The starting design is a nanobody modelled against a largely helical face of a nucleotidyltransferase, which it meets with its three CDR loops and part of its framework. All structures here are predicted, and every binding outcome is computed from them, not measured.

Target sequence: MKEDSVYLNHILDSIKNVFSDTKNFTLEKFLGNRQVKDAVTRNVEIIGEAVKRLSKETQQDYSDVPWQKIARTRDMLIHHYFDVDDQQLWKIVEDDLPKLKVSIEKILNKNI

Starting nanobody sequence: EVQLVESGGGLVQAGGSLRLSCVASGIDISNARLAWYRQPPGNERDWVATISPSKTGYADSVKGRFTVSRDNAKNTLYLQMNSLEPEDTATYYCWDVSGDIWGQGTLVTVSS

Here is the predicted structure of the unmutated complex.
Amino acid sequence: MKEDSVYLNHILDSIKNVFSDTKNFTLEKFLGNRQVKDAVTRNVEIIGEAVKRLSKETQQDYSDVPWQKIARTRDMLIHHYFDVDDQQLWKIVEDDLPKLKVSIEKILNKNI
Amino acid sequence: EVQLVESGGGLVQAGGSLRLSCVASGIDISNARLAWYRQPPGNERDWVATISPSKTGYADSVKGRFTVSRDNAKNTLYLQMNSLEPEDTATYYCWDVSGDIWGQGTLVTVSS
């Protein structure tokens, strides 16, 4: 869907921003850098919001992506229901965003 | 310029072992987020393993059989593959996650 492409590209751009901002960072360096933590937080919020706007058809067609978990992460950051500590945010950067990037690129390329 | 060059692929019988290498140039891999992905014939790329300064991670299908490691002195990423199965047949790629650079791939064929 055309609107899905807009949201998918927002997700991809936000992931790329996180990767650029955290290049060659360790957890210790990340914990000590408020500006980078704030930037990563903002980009993760954008990702979760864009995921919530994706069509049900796209989410069903690519159901191996954990769309619901991604959207819940954004909700936690905005609503402050839980303290999202910096170590949890770093785990998202290290583990979740690389896998999501590969998945988003597959969807955008419509590759077989 | 950043380059990743995989090698070590080949034909091996089920139950056998191979060690793949990914030699990096243009980056220092000691603090990099690096991954192995594989693309079975006619399928999309699947995650295999990730290594970062803090940890390693493995897909369930390879856990206990494959080991990712790096040699910082040689600027080389390794994937040790043991107890190979026909389902492991794929082109294996290394990926510099933050730099978004993929290697050319090395073919592994596991015969029954």

Residues are numbered sequentially along each chain, not by an antibody scheme. In the nanobody's CDR3, W95 rests on target P98, K101 and V102, V97 on target F19 and P98, and S98 on target K23. Binder D100 forms a salt bridge with target K101 but lies near the like charge of target E105. In CDR1, R33 hydrogen-bonds to target T22. In CDR2, S52 and S54 hydrogen-bond to target E94, while K55 pairs with target D95. From the framework, Y37 and W102 cover target V102, W47 lies against target K99, and E44 forms a salt bridge with target K106.

Each candidate is compared with its parent, the best design up to that point.

The first candidate carries V97I in CDR3, and its predicted affinity is higher. Isoleucine touches the same target residues as valine, F19 and P98, and its extra carbon probably fills this hydrophobic spot more snugly. Elsewhere, binder R33 gains a hydrogen bond to the backbone of target T22, while binder S54 loses its bond to target E94. This candidate becomes the parent.

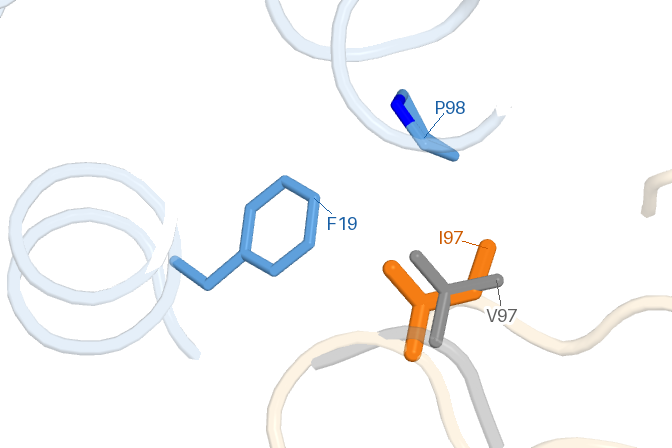
V97I beside target F19 and P98, with the old side chain in gray, the new one in orange and target residues in blue. The close-ups each come from a single predicted structure, whose polar contacts are dashed; only those that persist from model to model count as bonds in the text.

One position along, S98K makes predicted affinity far lower. The parent's serine sits against target F19 and K23, whereas the lysine variant cannot be placed on the target with confidence. A positive charge beside target K23 is a plausible cause, and the serine stays.

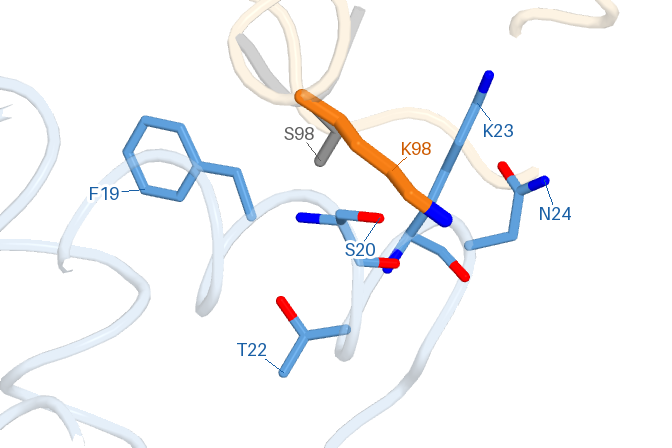
S98K laid onto the parent's pose, near target F19, T22 and K23.

With histidine at that position, S98H, predicted affinity is also much lower. No reliable binding mode emerges, so there are no new contacts to inspect. The rigid, polar ring may fit poorly where serine meets target F19 and K23.

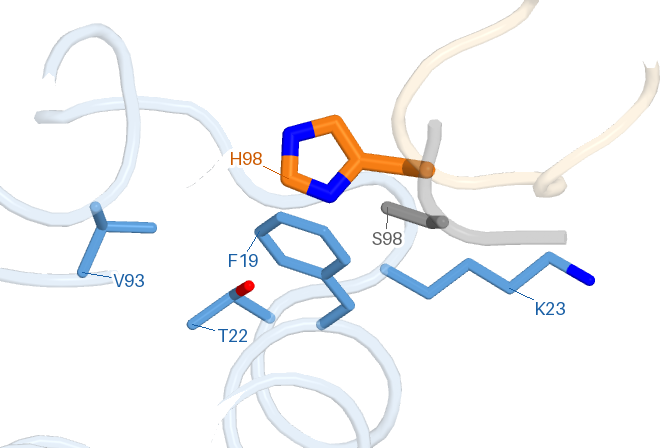
S98H with target F19, T22, K23 and V93.

In CDR2, K55F gives higher predicted affinity. The parent's lysine forms salt bridges with target E94 and D95, and phenylalanine gives these up to lie against the same residues. Exposed salt bridges often contribute little because water competes for both charges, so the ring's packing may be worth more. Binder S54 also regains its hydrogen bond to target E94 and adds another to target W90. F55 is carried forward with I97.

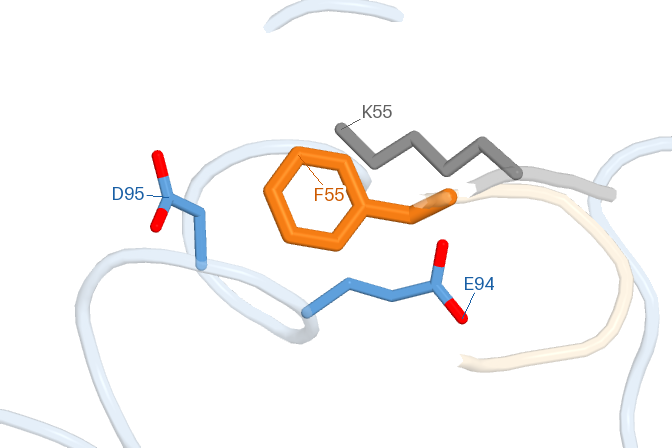
K55F next to target E94 and D95.

The CDR3 mutation D100Q leaves predicted affinity far lower. Aspartate pairs with target K101 while sitting near target E105, and neutral glutamine would remove the attraction along with the repulsion. The modelled complex becomes uncertain, which suggests that the salt bridge outweighs the nearby like charge. The parent keeps D100.

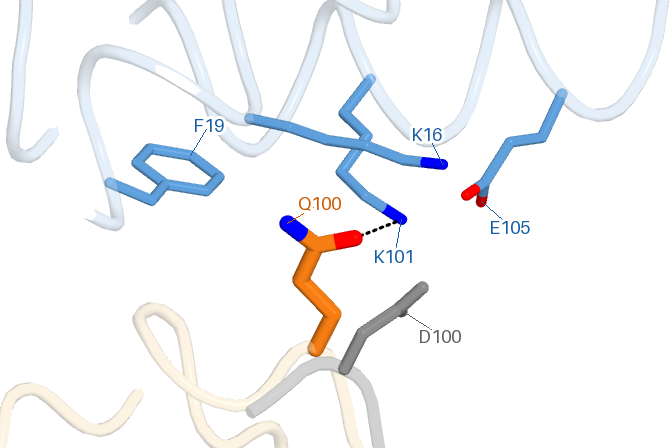
D100Q among target K16, F19, K101 and E105.

For S54R in CDR2, predicted affinity is much lower than the parent's. Serine hydrogen-bonds to target W90 and E94. Arginine might seem a natural partner for that glutamate, but the variant has no dependable placement, perhaps because so long a side chain overshoots a site suited to a short hydroxyl.

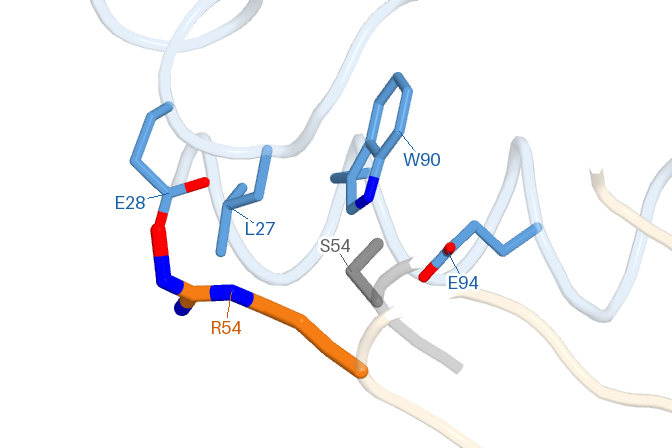
S54R with target L27, E28, W90 and E94.

Isoleucine at the same site, S54I, likewise gives far lower predicted affinity, and the binding geometry is unresolved. Its side chain cannot hydrogen-bond to target W90 or E94, and its branching may crowd them. Binder S54 is retained.

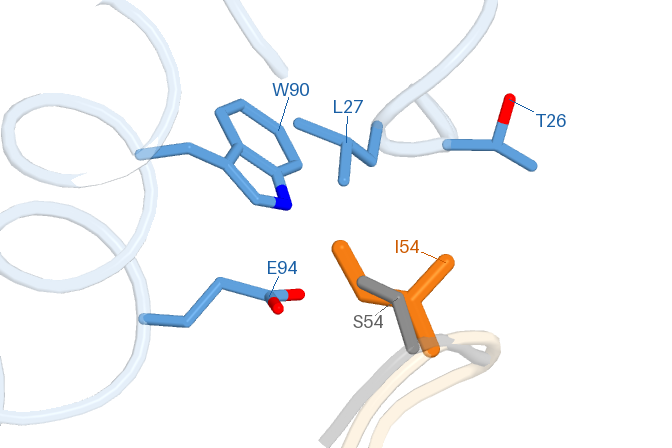
S54I laid onto the parent's pose, beside target L27, W90 and E94.

Back in CDR3, S98I yields higher predicted affinity. In the current parent the serine touches only target K23, while isoleucine reaches target F19 as well. A contact between binder N31 and target N24 is lost. Set beside the lysine and histidine results, this suggests that added size helps when it is aliphatic and uncharged, matching the target's phenyl ring and the hydrocarbon stem of its lysine. The new parent carries F55, I97 and I98.

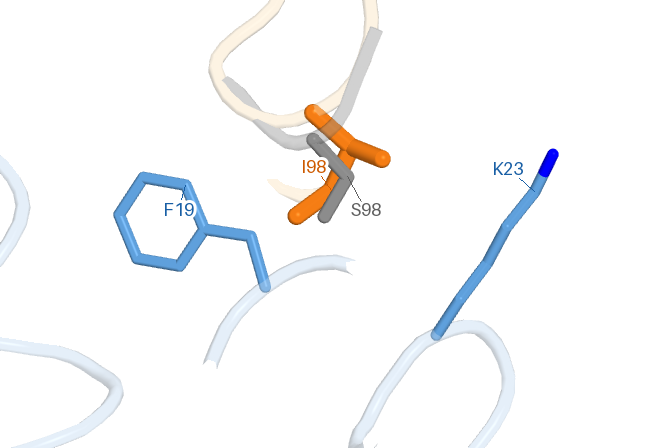
S98I against target F19 and K23.

F55K restores the original CDR2 lysine, and predicted affinity is far lower. The ring that lay on target E94 and D95 is gone, and no trustworthy arrangement takes its place. The direction agrees with the earlier K55F result, but the contacts do not explain the size of the drop, since earlier designs docked with lysine here. F55 stays.

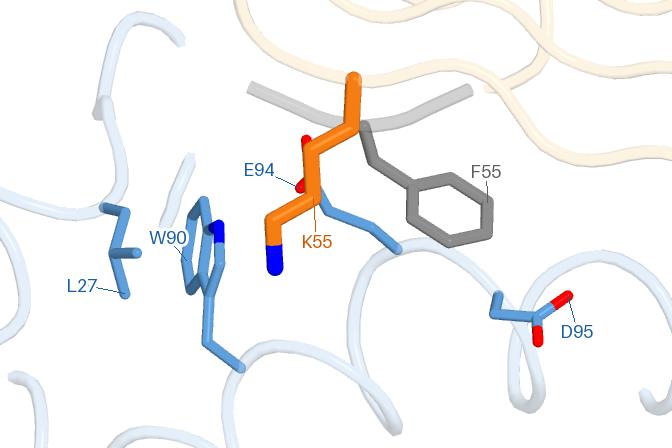
F55K laid onto the parent's pose, near target W90, E94 and D95.

Predicted affinity is much lower when CDR3 takes D100Y. Tyrosine offers a broad packing surface but cannot keep the salt bridge to target K101, and the nanobody's position becomes doubtful. As with glutamine, the missing negative charge is the likeliest reason.

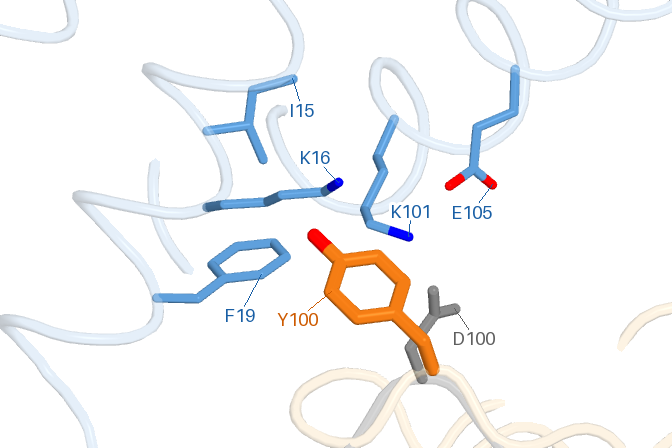
D100Y laid onto the parent's pose, with target K16, F19, K101 and E105.

In CDR1, the R33L candidate has far lower predicted affinity. The parent's arginine hydrogen-bonds to both the side chain and backbone of target T22, and leans on target T22 and W90. Leucine keeps some hydrocarbon surface but has neither the reach nor the polar tip, which may be why no convincing complex is predicted.

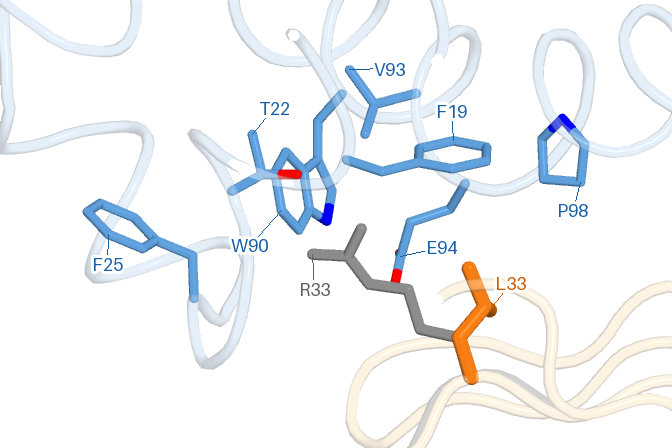
R33L laid onto the parent's pose, among target F19, T22, W90 and V93.

An aromatic replacement, R33Y, also makes predicted affinity much lower and leaves the docking uncertain. Tyrosine can both pack and hydrogen-bond, but a hydroxyl on a rigid ring probably cannot reproduce the way flexible arginine engages target T22 while lying against target W90.

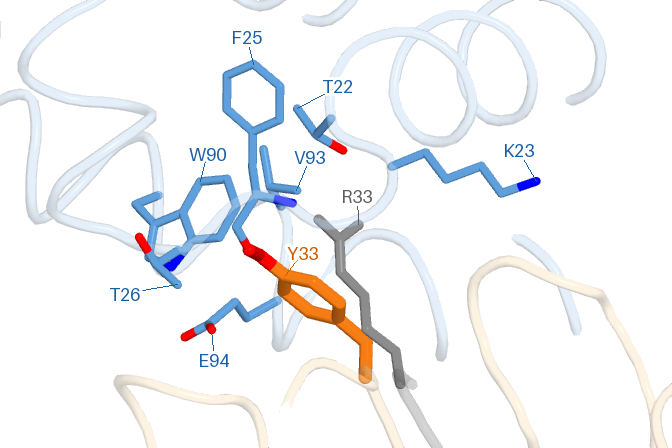
R33Y with target T22, F25, W90 and E94.

Returning to valine in CDR3, I97V, gives far lower predicted affinity. The parent's isoleucine contacts target F19 and P98, and the shorter variant cannot be reliably positioned. This supports the idea that the extra carbon improves the fit, although valine made those contacts in the starting design, so they do not account for so large a loss. I97 is kept.

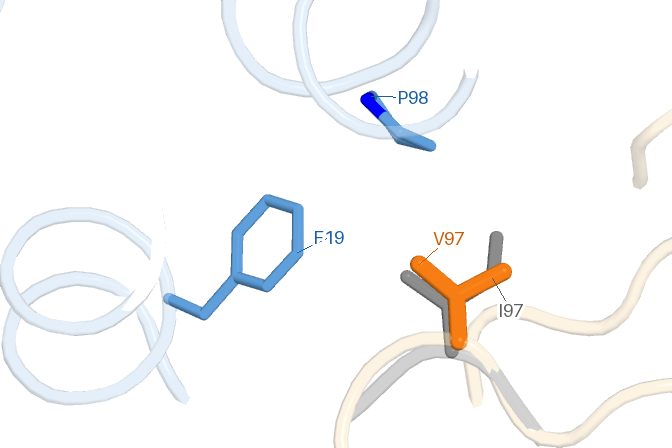
I97V laid onto the parent's pose, beside target F19 and P98.

With S54Y in CDR2, predicted affinity is again much lower. The serine now nestles against target L27 in addition to bonding with target W90 and E94. Tyrosine retains a hydroxyl but holds it much farther from the backbone, and no clear binding mode is found. Together with arginine and isoleucine, it points to a site with little spare room.

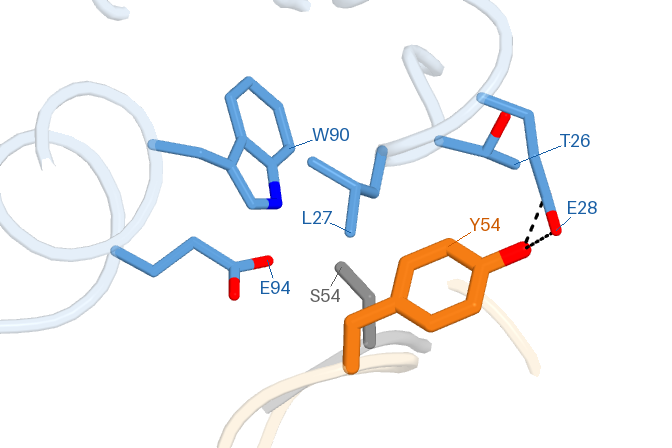
S54Y near target L27, E28, W90 and E94.

The candidate with W95V in CDR3 comes out far lower in predicted affinity. Tryptophan spreads across target P98 and V102 in the parent. Valine is probably too small to span that stretch of helix, and its own contacts cannot be assigned with confidence. The tryptophan remains.

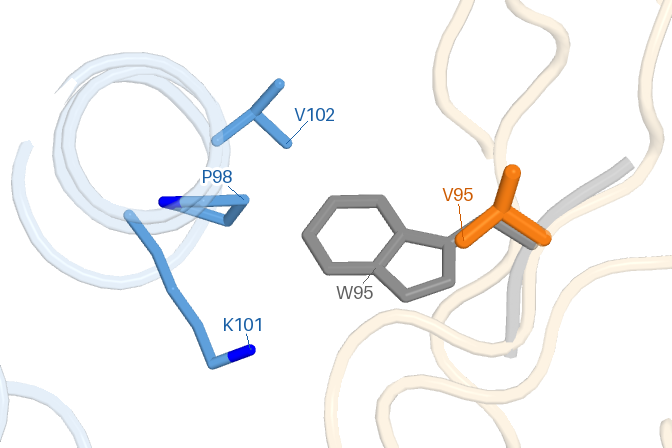
W95V laid onto the parent's pose, with target P98, K101 and V102.

R33T puts a small polar residue in CDR1, and predicted affinity is much lower, with no settled placement. Threonine can donate a hydrogen bond, but it is likely too short to reach target T22 or cover target W90 as arginine does.

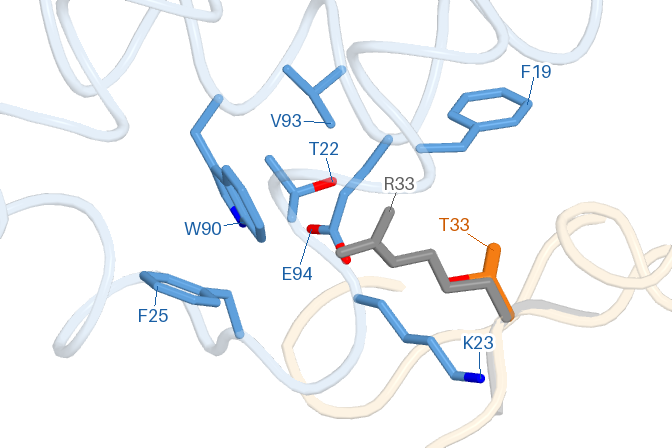
R33T laid onto the parent's pose, near target T22, F25 and W90.

Valine there, R33V, also leaves predicted affinity far lower and the complex ill-defined. It resembles threonine in shape but has no side-chain group to bond with target T22. Aliphatic, aromatic and small polar replacements all fare alike, suggesting that the site depends on arginine's combination of length and a charged, hydrogen-bonding tip. The parent is unchanged.

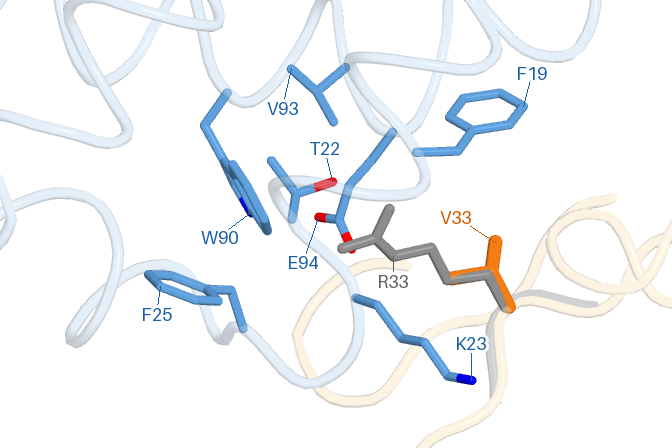
R33V laid onto the parent's pose, near target T22, W90 and V93.

The best design overall is the starting nanobody with K55F, V97I and S98I. Its predicted affinity is far higher than that of the start, though the modelled interface is only moderately confident.

Final nanobody sequence: EVQLVESGGGLVQAGGSLRLSCVASGIDISNARLAWYRQPPGNERDWVATISPSFTGYADSVKGRFTVSRDNAKNTLYLQMNSLEPEDTATYYCWDIIGDIWGQGTLVTVSS

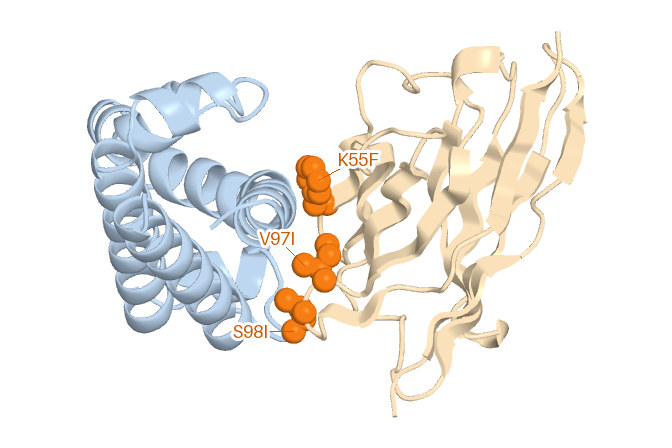
The whole final complex, with the target in pale blue, the binder in pale orange and the side chains of binder F55, I97 and I98 as orange spheres.

Against this target, the predictions favor generous hydrophobic coverage of its F19, P98 and V102. That means isoleucine at binder positions 97 and 98 and a large aromatic side chain at 95. Framework Y37, W47 and W102 extend the packing in the model, but their importance is untested. At binder position 55, phenylalanine is preferred to lysine even though its target neighbors, E94 and D95, are acidic, so matching charges is not always the best choice.

Around this packing, the predictions favor specific polar residues on the binder: arginine at 33 for target T22 and W90, a small serine at 54 for target W90 and E94, and a negative charge at 100 for target K101. They argue against replacing that arginine, enlarging position 54, neutralizing position 100, shrinking position 95 or 97, and putting lysine or histidine at position 98 beside target K23.